Side-chain changes in a minibinder against a carboxymuconolactone decarboxylase-like protein

The target was a bacterial protein containing a carboxymuconolactone decarboxylase-like domain, and the sequence used may cover only that domain. The site was mostly helical, with hydrophobic side chains bordered by polar residues and short loops.

Target sequence: MAHINLPEFEQMSPAIQEKARPILEKTGKLGEIFKLLAIDENIYNATDVMVQNYLLKQTHLPYFIKEAIALLISKENSCKMCVDVHKNIAKMLGIDEEQIASILEGIDAMDTEERVKELLRFCIRASRKDNYKITKEDIEHLKNLGWSDKEIVEAVAITGYFNYINTLSNVFGLGEEA

Starting binder, 67 residues in three helices: MSKQEKYRKKMLKKAKKLHKKIKKAIKNKEELVLTDQEWEDLQEFIFILIYQPGQNELIKGLREIIK

Co-folded model of the target and the binder:
């Protein structure tokens, strides 16, 4: 049960109700993360822009890498709800249970290219409070591995997004709907 | 059949086809080629999974398909 009172559909602003209505009509329920974001329309809108543009769409990074970031950062932050959500998304994207288990075991256990592992290790560093110690040489190393500026910036932005959403989930006790 | 049940049945049929296509591309190490409608469907599935409560009938059905 969440640590804060989550609004029901009738308590949401008209703008949020319009976003919620199709979900509610199609599925019969609204998830806790949706309800939490619905408390503040500005928070909902800022969050949904990231979801729409980076998680739903094809972007510079393959879906596999984006979901690996989601799983790794969410595990790093002990966000069980976020790990569970992104396991399901990964499976929808064709990433099987064994691959997911390898990601959650740790980057070294993954069966993927070393250049992918290096990018993911960098994302872990980027997620931490001492990320200000990252240097130009660290970025050049990724570029020498063939990562473009756009790919690196996107990877870091997605990393920051998961810190953000993990914080909301953890602080307000979001999680198990059973 | 209710509107919700109709939607669920339609979406699960789409999800099954789409997931099979995705798995085949991965197995064959081919680039995933989807129609505009299939891309929209995939985005809708991801959207539902992000904002979902976890235990509704649509989510349960999606989980079975993606197992």
């Amino acid at each position: 049960m969440a640590h804060i009172n989550l609004p029901e559909f009738e308590q949401m602003s008209p703008a949020i109700q319009e976003k919620a209505r199709p979900i509610l009509e199609k599925t019969g329920k609204l998830g806790e993360i949706f309800k939490l974001l619905a408390i503040d329309e500005n928070i909902y809108n800022a969050t949904d822009v990231m979801v729409q543009n980076y998680l739903l769409k094809q972007t510079h990074l393959p879906y596999f890498i984006k979901e690996a970031i989601a799983l790794l950062i969410s595990k790093e932050n002990s966000c069980k709800m976020c790990v569970d959500v992104h396991k399901n998304i990964a499976k929808m994207l064709g990433i099987d249970e064994e691959q997911i288990a390898s990601i959650l075991e740790g980057i070294d256990a993954m069966d993927t290219e070393e250049r992918v592992k290096e990018l993911l290790r960098f994302c872990i560093r980027a997620s931490r409070k001492d990320n200000y110690k990252i240097t130009k040489e660290d970025i050049e190393h990724l570029k020498n591995l063939g990562w473009s500026d756009k790919e690196i910036v996107e990877a870091v932005a997605i990393t920051g997004y998961f810190n953000y959403i993990n914080t909301l989930s953890n602080v307000f006790g979001l999680g198990e709907e059973a | 059949m209710s509107k919700q049940e109709k939607y669920r049945k339609k979406m699960l049929k789409k999800a099954k086809k789409l997931h099979k296509k995705i798995k085949k591309a991965i197995k064959n190490k081919e680039e995933l080629v989807l129609t505009d409608q299939e891309w929209e469907d995939l985005q809708e599935f991801i959207f539902i999974l992000i904002y979902q409560p976890g235990q509704n009938e649509l989510i349960k059905g999606l989980r079975e398909i993606i197992k």

All structures and binding outcomes here were computed, and none was measured in an experiment. Each step applied substitutions to the best design so far and was compared with it.

Step 1 was P53M/R63T. The binder's Pro53, in the loop after helix 2, lay against target Lys29 and Gly31, while Arg63 in helix 3 grazed target Asn88. The variant ranked about the same and was set aside. Met53 reached target Ile23, Leu30 and Phe34, and Thr63 settled against Asn88, but binder Tyr51 lost its backbone hydrogen bond to Gly31. The gains and losses may have cancelled.

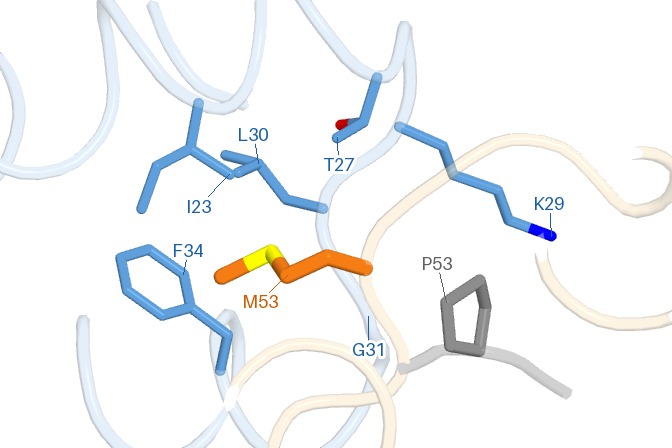
P53M near target Ile23, Leu30 and Phe34, with the old binder overlaid on the new pose, the old side chain gray, the new one orange and target residues blue. In every panel, a dashed line is a polar contact in that particular model; the description keeps to bonds found in a majority of the models.

Step 2 made K23R in helix 1, where the lysine had only brushed target Gly94 and Asp96. The ranking hardly moved, so Lys23 stayed. The arginine hydrogen-bonded to the Gly94 backbone and formed a salt bridge with Asp96. Such bonds at the edge of an interface compete with water, which may be why they added little.

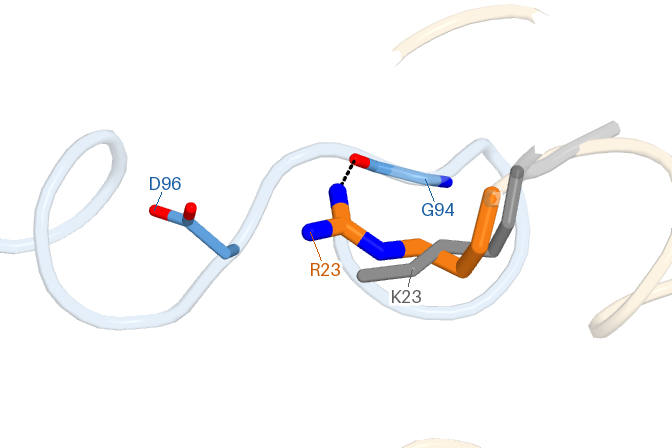
K23R beside target Gly94 and Asp96.

Step 3, L49A/I50P/Y51H, changed consecutive residues in helix 2. Leu49 had touched target Asn88 and Ile89, and Ile50 target Leu55 and Ile89. Tyr51 had rested on target Phe34 and Val51, with hydrogen bonds to Asp48 and Gly31. This design ranked far worse and was discarded. It could not be placed reliably on the target. Lost hydrophobic surface and a proline within a helix are both plausible causes, but their effects could not be separated.

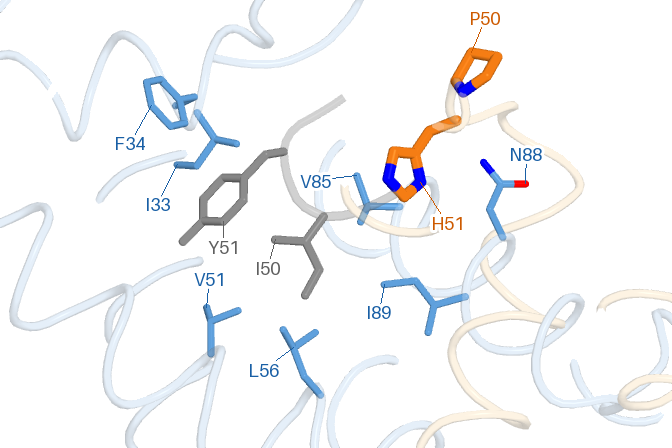
Y51H and I50P overlaid on the earlier pose, near target Phe34, Val51 and Ile89.

In step 4, Q4L/E44R/R63A, binder Gln4 had been in contact with target Thr27, binder Glu44 had formed a salt bridge with target Lys26, and binder Arg63 had skimmed target Asn88. The result ranked far worse. No trustworthy bound arrangement emerged. An arginine facing Lys26 could have turned attraction into repulsion, although the other substitutions may share the blame.

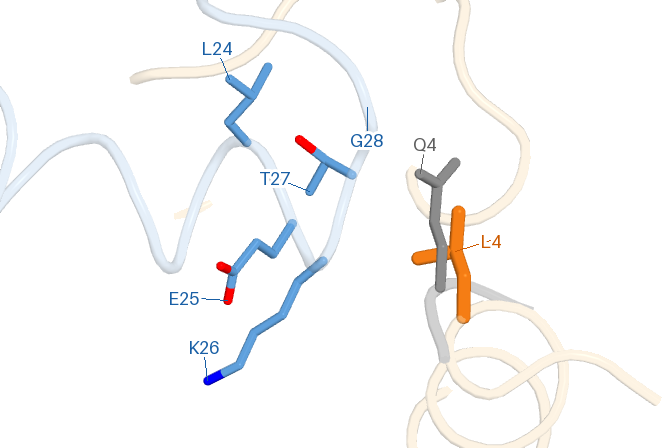
Q4L near target Lys26, Thr27 and Gly28.

Step 5 tried I50Q alone, replacing the helix 2 isoleucine that sat against target Leu55 and Ile89. It ranked worse. The glutamine made only glancing contacts there, and binder Tyr51 lost its hydrogen bond to target Asp48. A polar amide probably suited this hydrophobic patch poorly and unsettled its neighbor too.

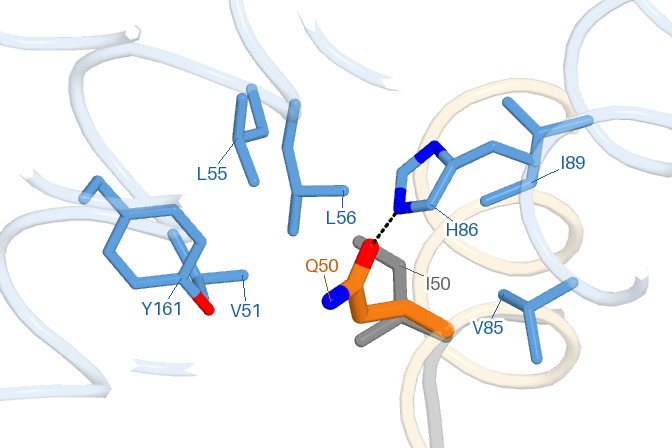
I50Q among target Leu55, Val85 and Ile89.

Step 6 combined A15M/I22V/Y51A. In helix 1, Ala15 had just reached target Met92 and Ile22 had leaned on target Leu93, while binder Tyr51 engaged target Gly31, Phe34, Asp48 and Val51. The combination ranked worse. Met15 gained contact with Met92, but Val22 largely withdrew from Leu93 and Ala51 kept only the backbone bond to Gly31. Losing the tyrosine ring and hydroxyl was a likely cost, though the shorter valine may also have mattered.

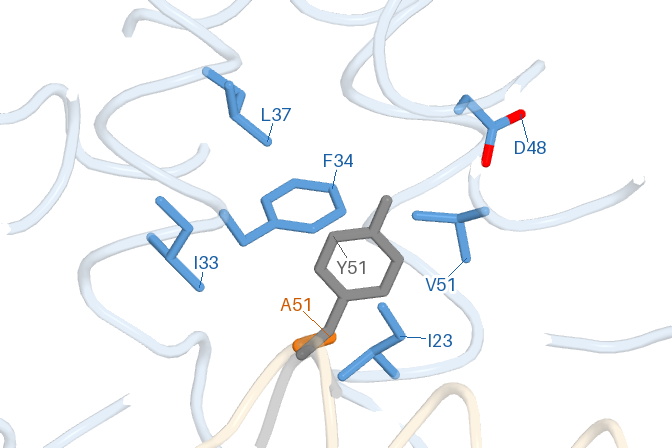
Y51A facing target Phe34, Asp48 and Val51.

Step 7 was Q4D/P53Y/N56E. Binder Gln4 had touched target Thr27, and in the binder's loop Pro53 had met target Lys29 and Gly31, with Asn56 loosely near Thr27 and Lys29. It ranked worse than the starting design, still the best so far. Asp4 stayed on Thr27, Glu56 found no lasting partner, and Tyr53 reached target Met81, Asp84 and Val85, hydrogen-bonding to Asp84 and the Glu32 backbone. However, binder Ile22 left target Leu93, and the Glu44 salt bridge and Tyr51 backbone bond disappeared. The new contacts apparently came at the expense of existing ones.

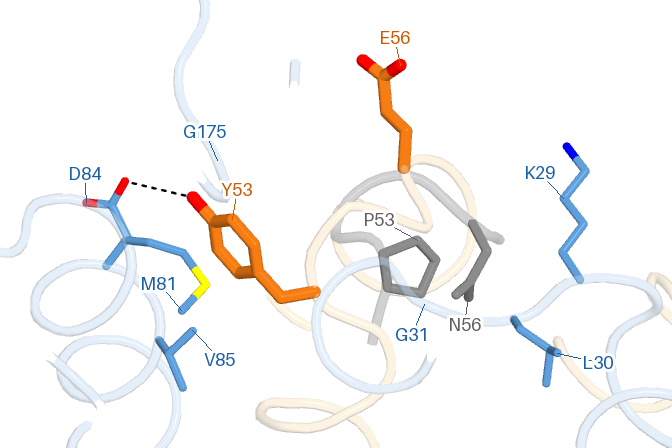
P53Y and N56E with target Lys29, Met81, Asp84 and Val85.

Step 8, E44L, changed only the helix 2 glutamate paired with target Lys26. This ranked worse. Leucine still touched the lysine but could not complement its charge, and binder Pro53 shifted from target Lys29 and Gly31 toward Val85. The acid had probably helped position this version of the binder.

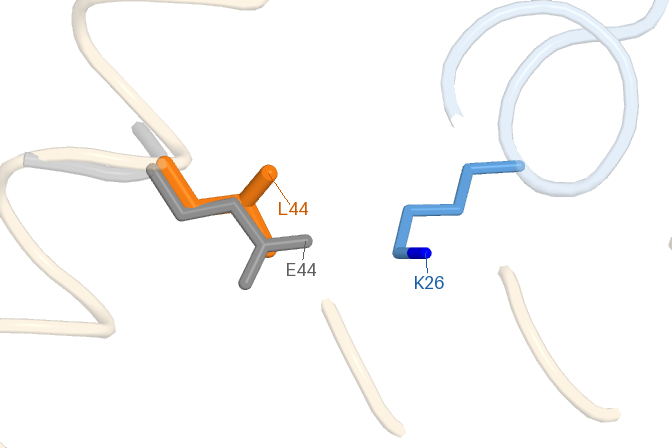
E44L next to target Lys26.

Step 9 introduced A15I/P53G, at the alanine close to target Met92 and the proline against target Lys29 and Gly31. The variant ranked level with the best design so far and was not kept. Ile15 made fuller contact with Met92, Gly53 only grazed target Val85, and binder Gln55 gained a backbone hydrogen bond to Lys29. The proline's contacts therefore seemed replaceable.

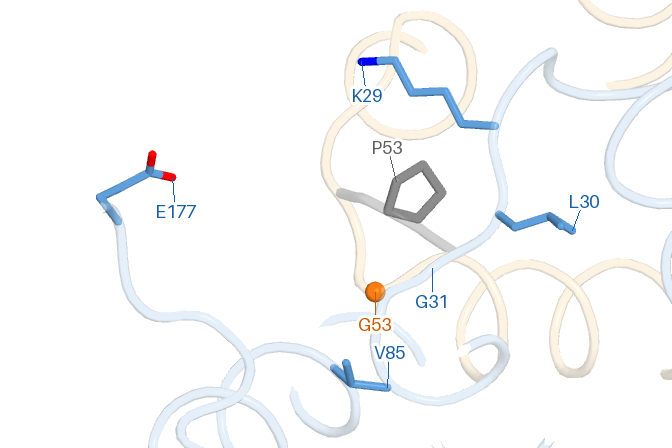
P53G near target Lys29, Gly31 and Val85.

Step 10 was I46E/P53S. Ile46 in helix 2 had nestled against target Leu56 and Ile89, and Pro53 again started on target Lys29 and Gly31. The pair ranked worse. Glu46 touched the same residues as the isoleucine, while Ser53 held its partners only faintly. Since other variants had tolerated losing the proline, the likelier cause was a charge placed between hydrophobic side chains.

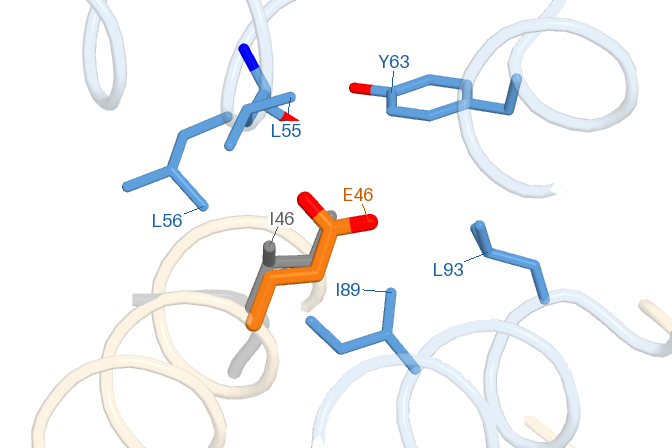
I46E among target Leu56, Tyr63 and Ile89.

Step 11 made I22E/E44K/I46R. The binder's Ile22 had contacted target Leu93, its Glu44 target Lys26, and its Ile46 target Leu56 and Ile89. The design ranked far worse, leaving the starting sequence in place. Without a dependable pose there were no new contacts to read. Charges at hydrophobic positions and a lysine opposite a lysine could all have contributed.

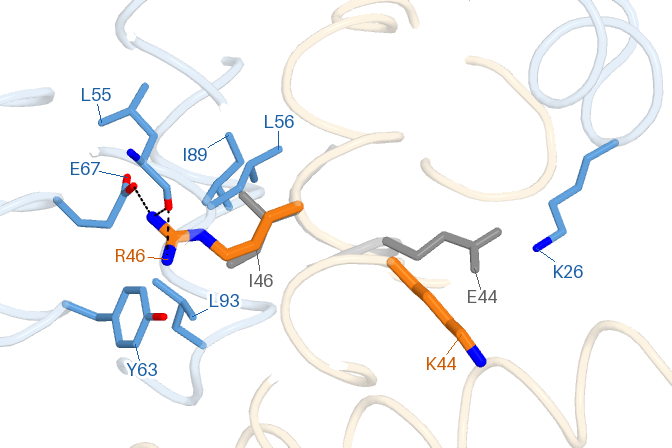
I46R and E44K with target Lys26, Leu56 and Ile89.

Step 12 was Q43E/P53Q/Q55N. Gln43 in helix 2 had lain against target Leu56. In the loop, Pro53 had touched target Lys29 and Gly31, and Gln55 had hydrogen-bonded to the backbone of target Ala178. This ranked better and became the best design so far. Glu43 kept the Leu56 contact, Gln53 lightly touched target Gly31, Glu32, Ile33 and Met81, and Asn55 brushed Lys29. Binder Gln4 also reached target Gly28. These contacts did not clearly explain the gain, and no single substitution could be credited.

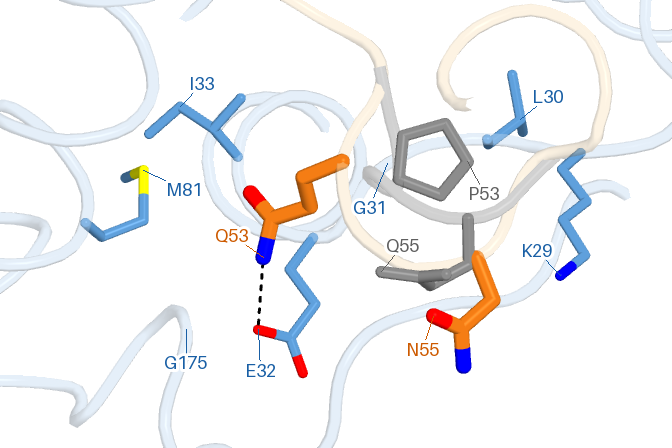
P53Q and Q55N near target Lys29, Gly31, Ile33 and Met81.

Step 13 applied H19N to that design. The histidine in helix 1 had hydrogen-bonded to the backbone of target Lys91 and rested on Met92. The variant ranked worse, so His19 remained. Asparagine preserved the hydrogen bond but lost the methionine contact, suggesting that the ring's packing mattered as well as its polarity.

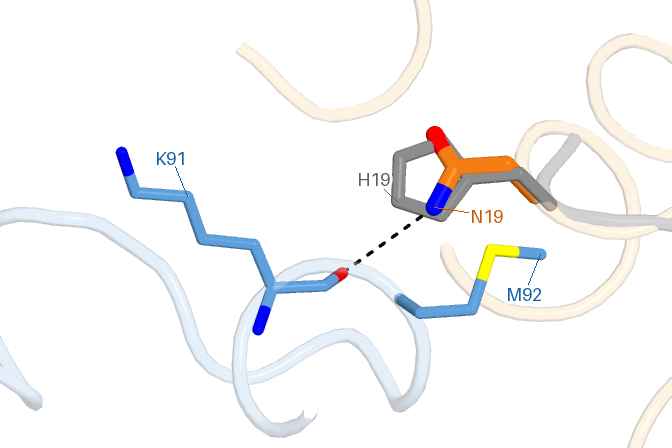
H19N beside target Lys91 and Met92.

In step 14, Q52L/R63K, Gln52 at the end of helix 2 had touched target Ile23 and bonded to the Lys29 backbone, while binder Arg63 had little contact with target Asn88. The design ranked better, and both substitutions were carried forward. Leu52 lay against target Thr27 and Lys29, Lys63 sat against Asn88, and binder Tyr7 gained contact with Thr27. Leucine may have suited the nonpolar parts of the threonine and lysine, though Lys63 could also have helped.

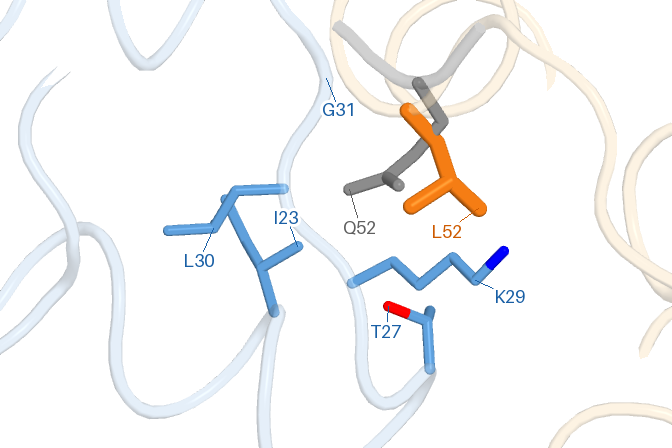
Q52L with target Ile23, Thr27 and Lys29.

Step 15, I26L, exchanged the helix 1 isoleucine against target Gly94 for its isomer. It ranked worse and was dropped. Leucine touched the same glycine and no other contact changed, so the contacts offered no explanation. A difference in fit from the altered branching is possible.

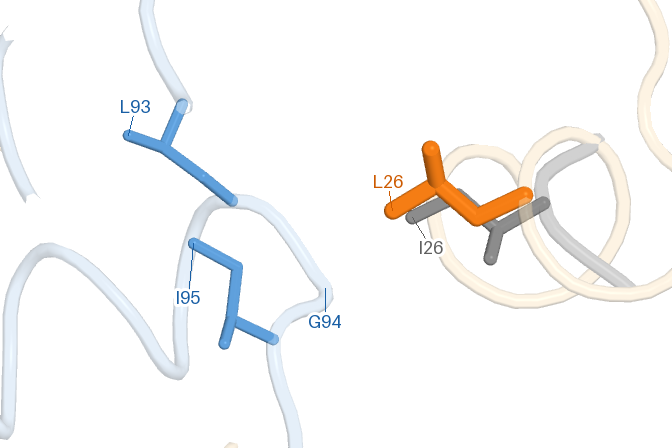
I26L near target Leu93, Gly94 and Ile95.

Step 16 made L49F in helix 2, where the leucine had met target Asn88 and Ile89. The substitution ranked better and joined the best design so far. Phenylalanine kept both partners, and binder Ile46 gained contact with target Tyr63. The larger, flat side chain probably covered this part of the target helix more fully.

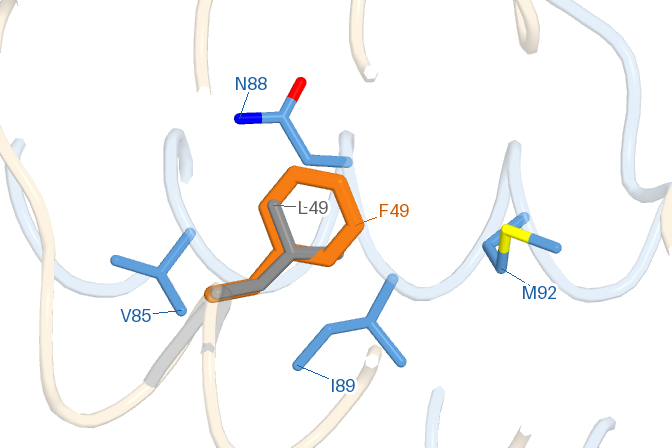
L49F against target Val85, Asn88, Ile89 and Met92.

Step 17 was L52E, at the binder leucine resting on target Thr27. It ranked worse, and Leu52 stayed. Glu52 hydrogen-bonded to Thr27 and touched target Lys29, and the salt bridge from binder Glu44 to target Lys26, which had lapsed, returned. Binder Tyr7, however, lost its contact with Thr27. The cost of partly removing a carboxylate from water may have outweighed the added bonds.

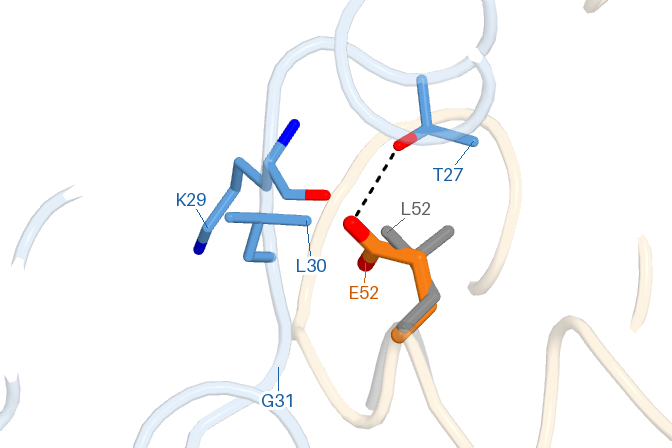
L52E beside target Thr27 and Lys29.

The overall best was the design from step 16, carrying Q43E/L49F/Q52L/P53Q/Q55N/R63K. It ranked far better than the start, and its interface was predicted with confidence.

Final sequence: MSKQEKYRKKMLKKAKKLHKKIKKAIKNKEELVLTDQEWEDLEEFIFIFIYLQGNNELIKGLKEIIK

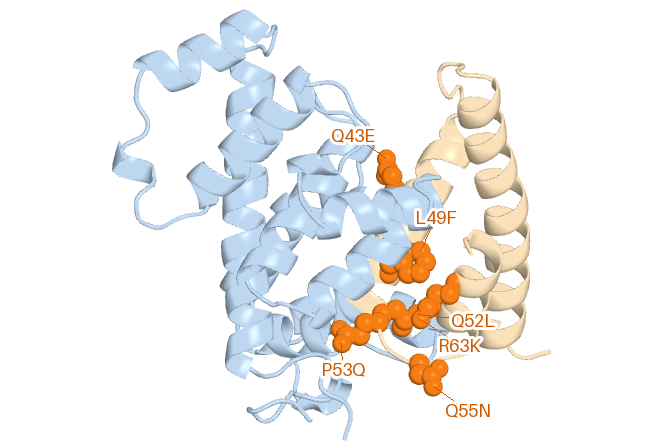
The final complex, with the target pale blue, the binder pale orange and side chains that differ from the start as orange spheres.

The predictions favored a binder whose helix 2 presented a hydrophobic face: Ile46 and Ile50 against target Leu55, Leu56 and Ile89, phenylalanine at binder position 49 against target Asn88 and Ile89, and Tyr51 reaching target Phe34, Val51 and Asp48. Binder Trp39, Leu42, Phe45, Phe47 and Ile66 also lined the modelled interface but were never varied. Along helix 1, the preferred residues were His19, Ile22 and Ile26, facing target Lys91 through Gly94.

At the edges, the predictions preferred leucine to glutamate at binder position 52 and glutamate to leucine at position 44, although the final model lacked that salt bridge. Binder Glu43, Gln53, Asn55 and Lys63 were supported only in combination, and loop position 53 accepted quite different side chains. The rankings argued against polar or charged residues on the hydrophobic face and, less directly, against proline in helix 2, a smaller residue at position 51 and positive charge opposite target Lys26. Added hydrogen bonds or salt bridges did not by themselves ensure better predicted binding.